Nanobody design against a gamma-butyrobetaine hydroxylase-like domain

The surface that the binder covers is mostly beta strand: an exposed strand edge, a neighbouring nonpolar patch, and a glutamate lying beside aromatic side chains. It belongs to a gamma-butyrobetaine hydroxylase-like N-terminal domain-containing protein from Hyphomicrobiales, and the binder is a 116-residue nanobody (VHH). All structures and changes in binding here are computed, and none is measured.

Target sequence: MGLQPQSTVDGPLFDANDAPEEIVVARGGRDFRMSWTDGSKAETGAEQLRLRCRCAWCTRARADGEFPNAFEDVAIVAIEPFGAHAAHIRFSDGHDRGIFPWTYLRGIATGAAEAAVRPRG

Starting nanobody: QVQLQESGGGLVQAGGSLRLSCAASGNISSEWSFGWYRQAPGKEREFVAGIGQSLTMYADSVKGRFTISRDNAKNTVYLQMNSLKPEDTAVYYCAAREDDSLAHYWGQGTQVTVSS

The two are predicted to dock like this:
């Protein structure tokens, strides 16, 4: 599922180039809150972001069956813009490779993006 | 090729204000992003605030008290720090990042000390 160039498919909540105007990393880094110029807001937790990291290392860990099904007490320790389309997020477990497109972040916050982790029972 | 120099730090009483500046020199454009980080003695460097072309970002511990802004004509980024607390005592570092790069340029830091 690629970027949506305008909000023609999912209405105003999903725009391929719609970066938020403000981000707050709250509750000691456990919460991630986004606000847009149209007044819409979305929020998710650091663990939900960590579970959904798509970097090469996380992708490899999932393929090898080694990706955790939980990240207890994980927090965001740094966040920076990464170009016009994404945020770079660093986590308290030492993971610093998370590049999250804005549309993906909004999808995580609305429940549209599945965690890639499946428990291996 | 890019150099960052912080200024504006100092000693201030709790409840006071300071304005930090980060002057950038070299080939910098409005597409670059900037951030402020801080490091207290014995602690890891932590994120304070960030700014892109129109996006601002804050840690919740400073939201409402600190404001990041930029002046592209002067290649300068500011951190207005109001209602300072002793917990804000740290060396404050400016960081810059070119669009689409993970590489950072760092300043040398400026000390902020908030006395009770």
């Amino acid at each position: 599922m690629g970027l949506q160039p305008q909000s023609t498919v999912d209405g105003p909540l999903f725009d391929a180039n719609d970066a938020p105007e403000e981000i707050v990393v709250a509750r000691g880094g456990r919460d991630f809150r986004m606000s847009w110029t149209d007044g819409s807001k979305a929020e998710t937790g650091a663990e939900q972001l960590r579970l959904r990291c798509r970097c090469a290392w996380c992708t490899r860990a999932r393929a090898d069956g080694e990706f955790p099904n939980a990240f207890e007490d994980v927090a965001i320790v740094a966040i920076e813009p990464f170009g016009a389309h994404a945020a770079h997020i660093r986590f308290s477990d030492g993971h610093d490779r998370g590049i999250f497109p804005w549309t993906y972040l909004r999808g995580i916050a609305t429940g549209a993006a599945e965690a890639a982790v499946r428990p291996r029972g | 090729q890019v150099q960052l120099q912080e200024s504006g730090g100092g000693l201030v009483q709790a409840g006071g204000s300071l304005r930090l500046s980060c002057a950038a020199s070299g080939n910098i454009s409005s597409e670059w992003s900037f951030g402020w980080y801080r490091q207290a003695p014995g602690k890891e460097r932590e994120f304070v605030a960030g700014i892109g072309q129109s996006l601002t970002m804050y840690a919740d511990s400073v939201k409402g008290r600190f404001t990041i802004s930029r002046d592209n004509a002067k290649n300068t980024v500011y951190l207005q720090m109001n209602s300072l607390k002793p917990e804000d005592t740290a060396v404050y570092y400016c960081a810059a990042r070119e669009d689409d790069s993970l590489a950072h340029y760092w300043g040398q830091g400026t000390q902020v000390t908030v006395s009770s």

Numbering is sequential along each chain and follows no antibody scheme. At the start, the binder's T56 and Y58 in CDR2, with framework D60, pair backbone to backbone with target E21, I23 and V25. Binder L55 sits among target P20, E21, E22, I23 and W102, while binder Y37, R97 and H104 converge on target E80. This design is the first running best, and each step makes its replacements in the running best of the moment.

Step 1. Y58R+D99N reduces predicted binding. In CDR2, R58 keeps the backbone pairing and forms a salt bridge with target E22, but binder K63 loses its own bridge to E22 and its contact with target V24. The arginine seems to displace an existing partner. In CDR3, N99 still hydrogen-bonds to the backbone of target G83, with less packing. Either replacement could be responsible, and neither is kept.

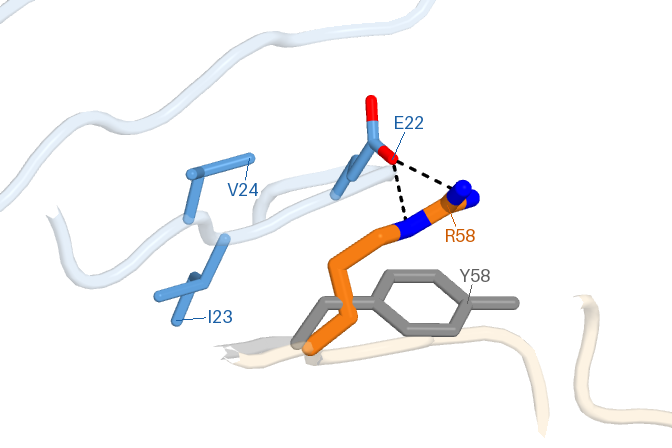
Y58R beside target E22, I23 and V24, with the old side chain gray, the new one orange and target residues blue. The close-ups each come from a single predicted structure, whose polar contacts are dashed; the description keeps to bonds found in a majority of the models.

Step 2. With D100E+L102V, predicted binding is essentially unchanged. In CDR3, the longer E100 rests against target F82 and G83, which D100 only grazes, while the shorter V102 gives up the leucine's contacts with target F82 and H88. The gain and loss may cancel, or both may matter little. The start remains the running best.

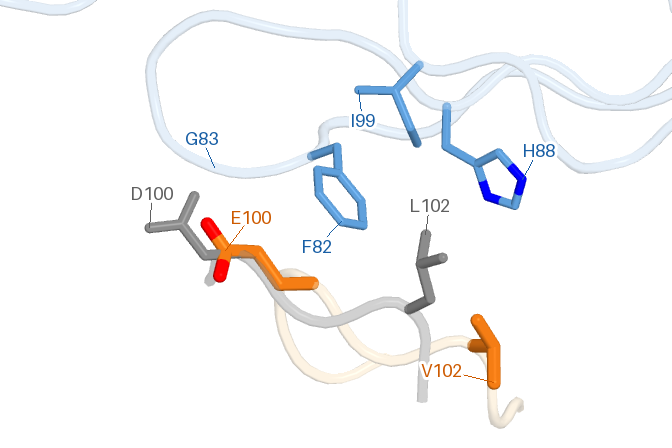
D100E+L102V with target F82, G83, H88 and I99.

Step 3. Predicted binding is reduced by Y58H, so the tyrosine stays. Histidine makes the same backbone hydrogen bonds to target I23 and V25, and the contacts therefore do not explain the drop. One possibility is that tyrosine, which is well suited to beta strands, better supports the shape of this paired segment.

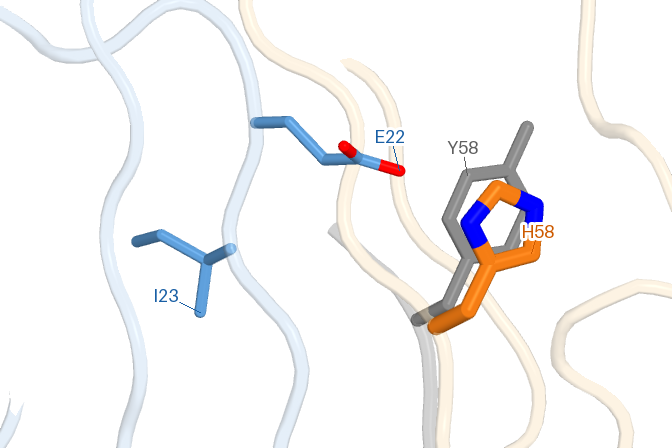
Y58H next to target E22 and I23.

Step 4. S33R greatly reduces predicted binding and is dropped. The small CDR1 serine lies against target P81, and with arginine there the binder can no longer be placed reliably on the target. A long, charged side chain is plausibly hard to accommodate against the nonpolar proline ring.

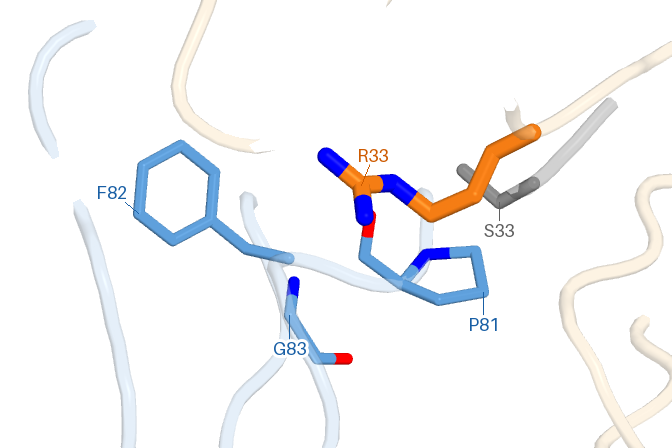
S33R with target P81, F82 and G83.

Step 5. G52L+L55A leaves predicted binding sharply reduced. Beforehand, binder G52 just brushes target P81, and L55 fills the site between target P20 to I23 and W102. Afterwards there is no dependable model of the complex. Added bulk at 52, lost nonpolar packing at 55, or both could account for this, and neither CDR2 replacement is carried forward.

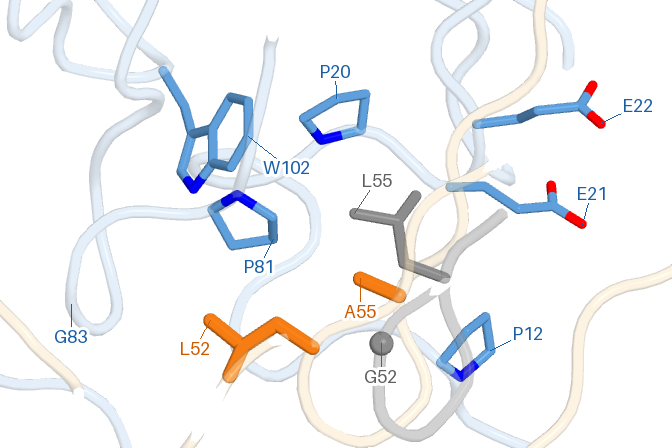
G52L+L55A among target P20, E21, E22, P81, G83 and W102.

Step 6. H104R improves predicted binding and enters the running best. The CDR3 histidine touches and hydrogen-bonds to target E80, whereas arginine forms a salt bridge with it. Framework Y37 also gains contact with target A78. Histidine is mostly uncharged at neutral pH, so the benefit probably comes from giving the carboxylate a fully positive partner.

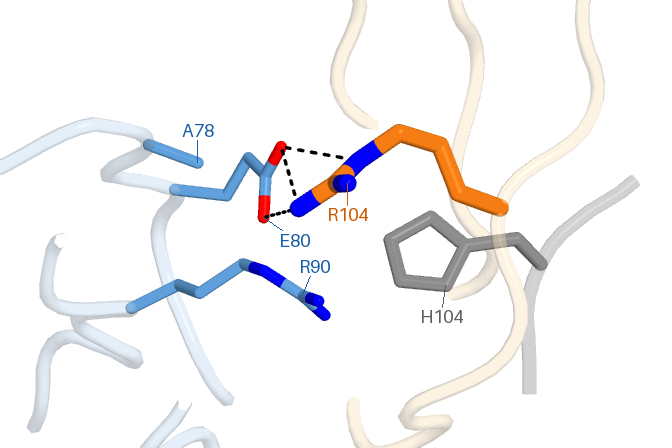
H104R near target A78, E80 and R90.

Step 7. Under G52T+S101G, predicted binding is greatly reduced, and the pair is discarded. Binder G52 and S101 make only glancing contact with target P81 and F82, respectively, yet the variant has no trustworthy bound arrangement. A branched threonine may not fit where glycine sits, although added CDR3 flexibility from G101 could also contribute.

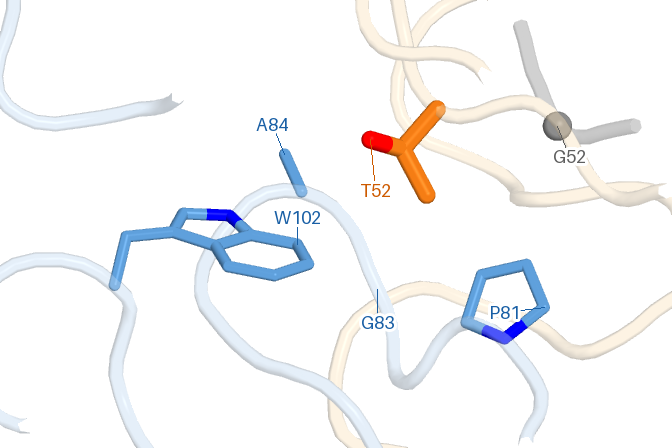
G52T with target P81, G83, A84 and W102.

Step 8. Predicted binding is improved by M57I+D99G, and both replacements are carried forward. In CDR2, I57 keeps the methionine's packing against target I23, I79 and P81 but no longer touches E80. In CDR3, G99 hydrogen-bonds to target G83 backbone to backbone. A stiffer, strand-favoring isoleucine may suit the nonpolar patch, and removing an aspartate may help near an acidic site, but the two effects cannot be separated.

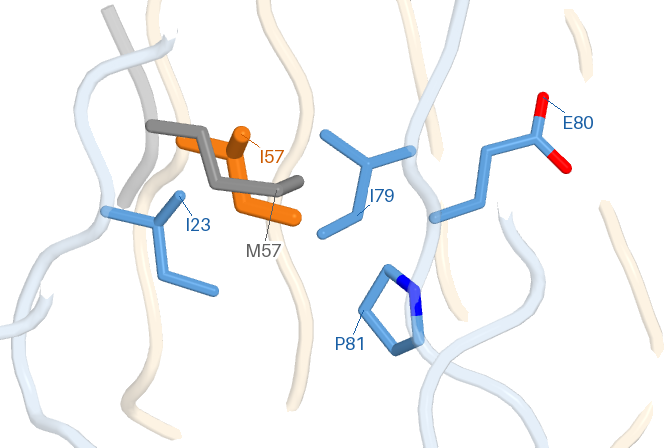
M57I against target I23, I79, E80 and P81.

Step 9. I57L leaves predicted binding about the same. Leucine covers target I23, I79 and P81 just as isoleucine does, and framework F47 picks up contact with target I79. The patch appears to accept either aliphatic shape. The running best keeps I57.

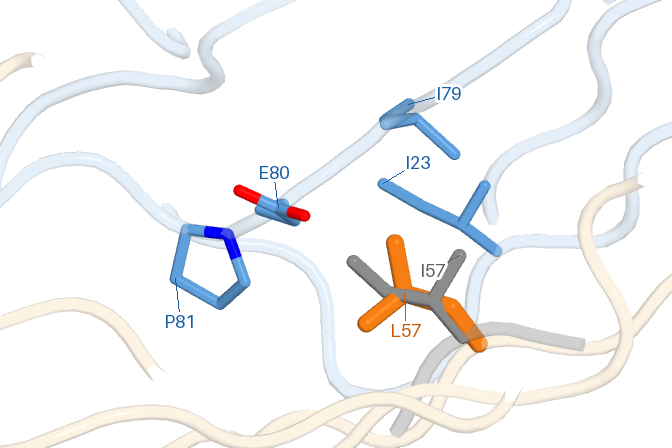
I57L against target I23, I79, E80 and P81.

Step 10. After D100V, predicted binding is effectively unchanged, and D100 stays. Aspartate and valine both lean on target F82 from CDR3. Since a nonpolar side chain brings no advantage beside this ring, the contact is probably peripheral.

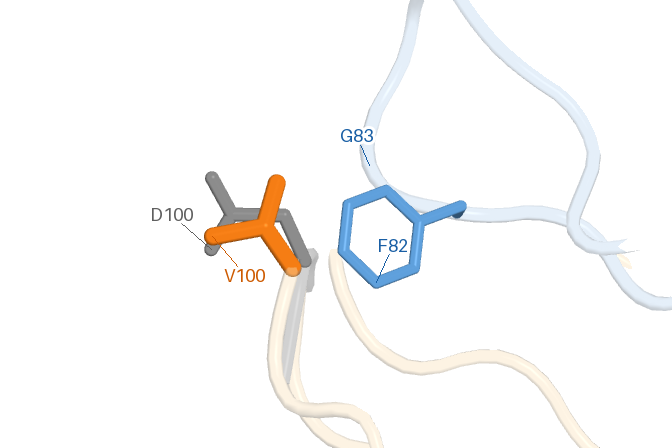
D100V beside target F82 and G83.

Step 11. L55Y reduces predicted binding by a large margin. The tyrosine still touches target E21 and W102 and reaches P81, but it loses the leucine's contacts with target P20, E22 and I23. A hydrogen bond gained between binder R97 and the backbone of target P81 does not compensate. The ring is likely too large to settle where leucine fits, and L55 is retained.

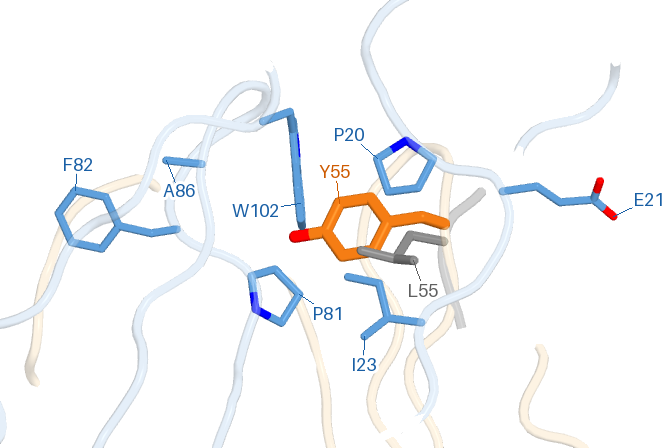
L55Y among target P20, E21, I23, P81 and W102.

Step 12. R97K+E98G gives improved predicted binding and becomes the running best. In CDR3, K97 keeps the hydrogen bond and packing with target H88, and touches target E80 without the arginine's salt bridge. Position 98 has no lasting target contact before or after. Elsewhere, binder R104 gains a salt bridge to target D96, binder D60 a hydrogen bond to the backbone of target R27, and binder F47 contact with target I79. This suggests a resettling of the interface, for which neither replacement can take sole credit.

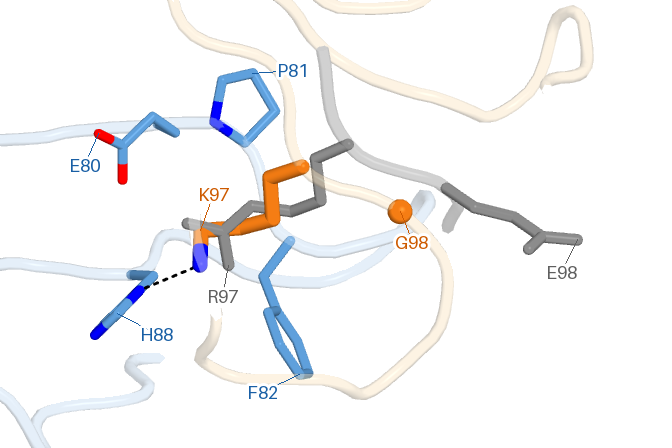
R97K+E98G with target E80, P81, F82 and H88.

Step 13. Predicted binding is strongly reduced with I51L+G52Q, which is not adopted. CDR2 position 51 stays off the target in both forms. Q52 lies against target P81 and hydrogen-bonds to the backbone of target G83, so the contacts alone would suggest a gain. As in steps 5 and 7, a side chain at 52 may crowd the interface or strain the loop, though each of these steps includes a second replacement.

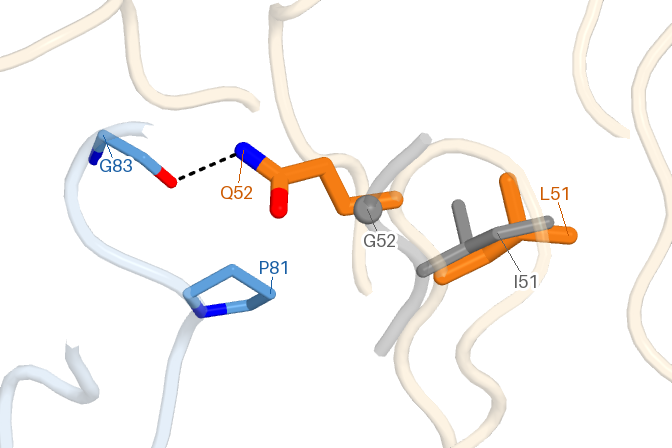
I51L+G52Q with target P81 and G83.

Step 14. I51L+Y58Q results in reduced predicted binding, and the running best stands. Residue 51 again makes no stable contact, and Q58 preserves the backbone pairing with target I23 and V25. The contacts offer no explanation. The cost may lie in how either side chain supports CDR2 from within the nanobody.

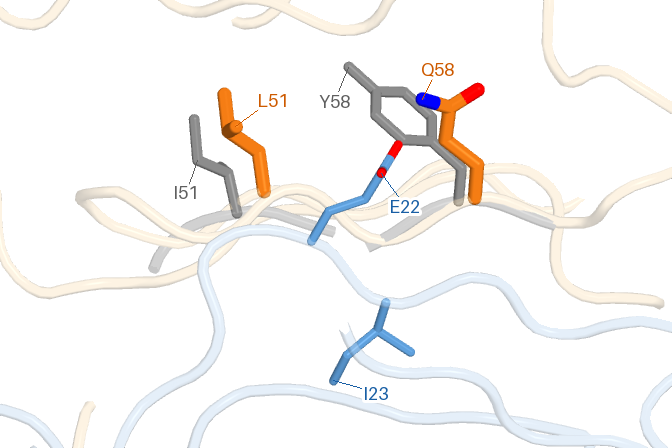
I51L+Y58Q with target E22 and I23.

Step 15. G99P+L102Y makes no appreciable difference to predicted binding and is not kept. P99 forms a backbone hydrogen bond with target G83, which G99 only skims in the running best. Y102 retains the leucine's contacts with target F82, H88 and I99 and extends to target R97. This part of CDR3 seems to have room for rings without profiting from them.

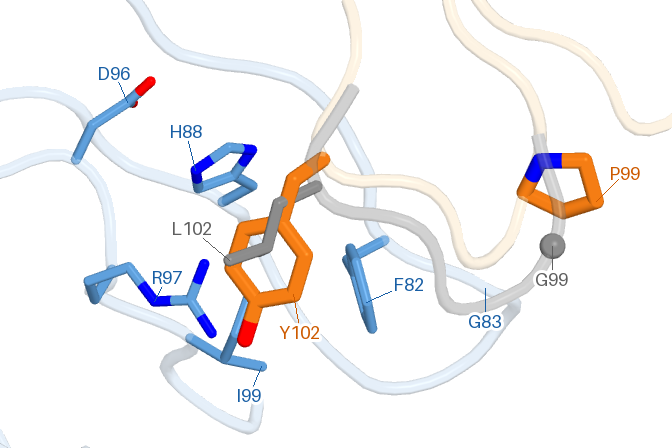
G99P+L102Y with target F82, G83, H88, D96, R97 and I99.

Step 16. For S101D+L102H, predicted binding is roughly unchanged. D101, like the serine, only brushes target F82. H102 holds on to target I99 but loses F82 and H88, while binder K97 gains contact with target F82, perhaps making up some of the difference. The running best keeps S101 and L102.

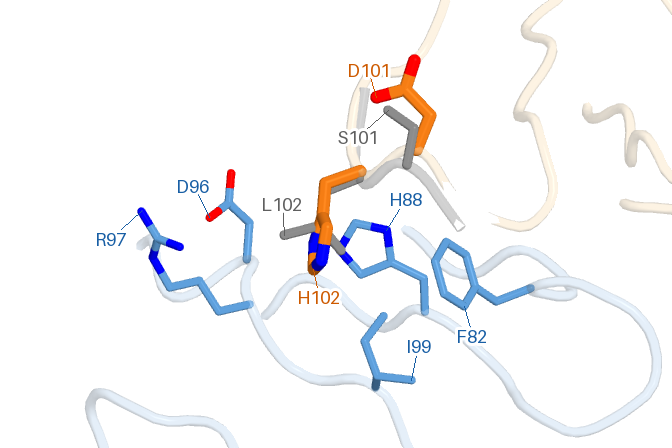
S101D+L102H with target F82, H88, D96, R97 and I99.

Step 17. Predicted binding stays about level with D100Y, so the aspartate remains. Tyrosine keeps the contact with target F82 and adds one with target G83. Together with the glutamate and valine variants, this suggests that position 100 is largely indifferent to size and charge.

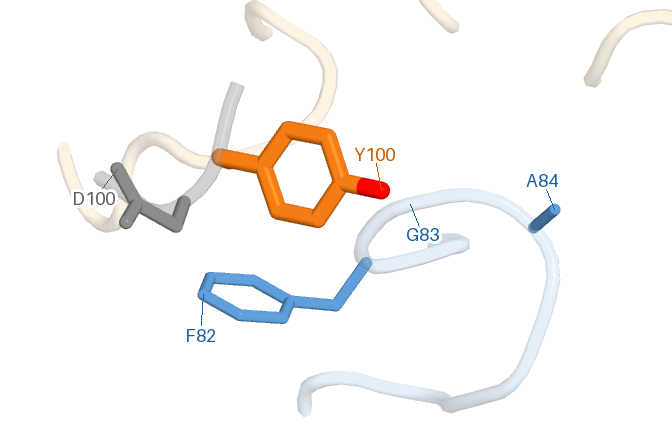
D100Y beside target F82, G83 and A84.

Step 18. S33F+Y58I leaves predicted binding practically unchanged and is not carried forward. F33 touches target E80 as well as P81, and I58 maintains the strand pairing. Binder F47 shifts from target I79 to V25, binder K97 trades target H88 for a hydrogen bond to the P81 backbone, and the backbone of binder L102 bonds to target R90. Bulk alone thus seems an unlikely reason for the result with arginine at 33. Strand-favoring isoleucine may stand in for tyrosine at 58, or the two replacements may offset each other.

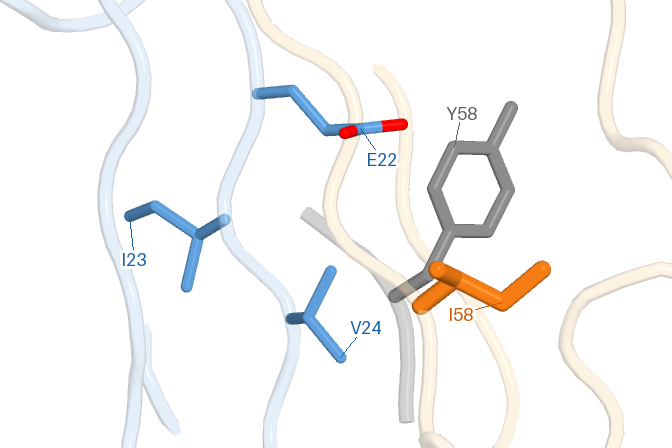
Y58I next to target E22, I23 and V24.

Step 19. I51V+L102N greatly reduces predicted binding and is set aside. N102 loses the leucine's packing against target F82, H88 and I99, and position 51 remains out of contact. Lost packing is an incomplete explanation, because V102 also loses contact in step 2 with no net penalty. Asparagine may suit this nonpolar spot poorly, or trimming I51 may unsettle CDR2.

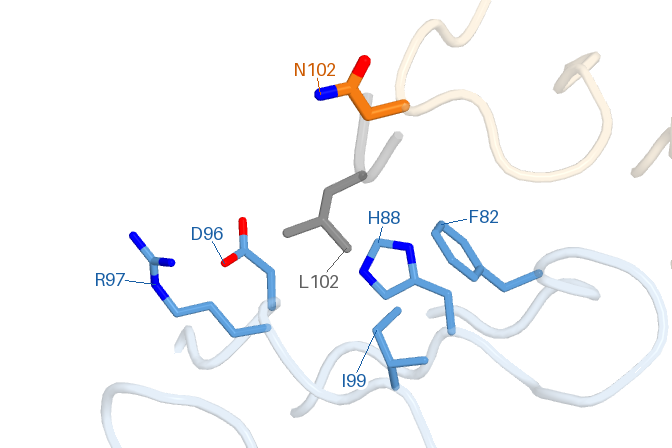
L102N with target F82, H88, D96, R97 and I99.

The best design overall is the one from step 12. It carries M57I+R97K+E98G+D99G+H104R, its predicted binding is greatly improved over the start, and its interface is modelled with confidence.

Final nanobody: QVQLQESGGGLVQAGGSLRLSCAASGNISSEWSFGWYRQAPGKEREFVAGIGQSLTIYADSVKGRFTISRDNAKNTVYLQMNSLKPEDTAVYYCAAKGGDSLARYWGQGTQVTVSS

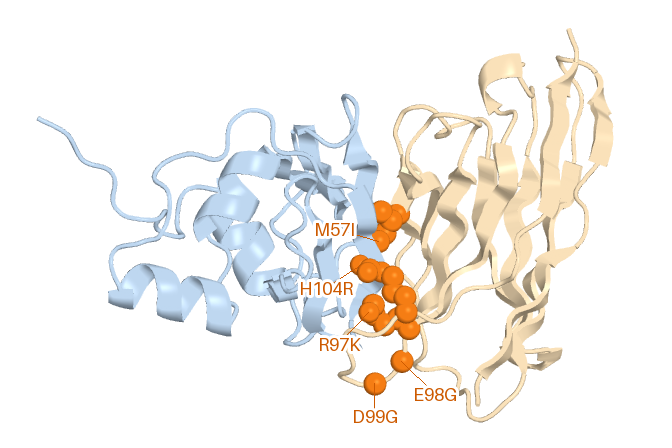
The whole final complex, with the target pale blue, the binder pale orange and the side chains that differ from the start as orange spheres.

The predictions favor a binder that pairs its backbone with the target's exposed strand, through binder positions 56, 58 and 60, while binder K63 bridges to target E22. Alongside this pairing they favor aliphatic packing: leucine at 55 between target P20 to I23 and W102, and isoleucine or leucine at 57 over target I23 and I79. Tyrosine is preferred to histidine at 58 even though its hydrogen bonds come from the backbone, and arginine and glutamine there appear only in pairs with reduced predicted binding.

Around target E80, the predictions favor a hydrogen bond from binder Y37 and an arginine at 104, the only gain traced to a single replacement. In the final design this arginine also reaches target D96. Lysine at binder 97, against target H88, and glycines in place of the acids at 98 and 99 belong to favored combinations. Binder position 100 is permissive, and 102, where leucine covers target F82, H88 and I99, accepts several side chains in paired replacements.

The clearest things to avoid are arginine at binder 33 and tyrosine at 55. On the less direct evidence of pairs, the predictions also favor keeping binder G52 and I51, and avoiding alanine at 55 and asparagine at 102.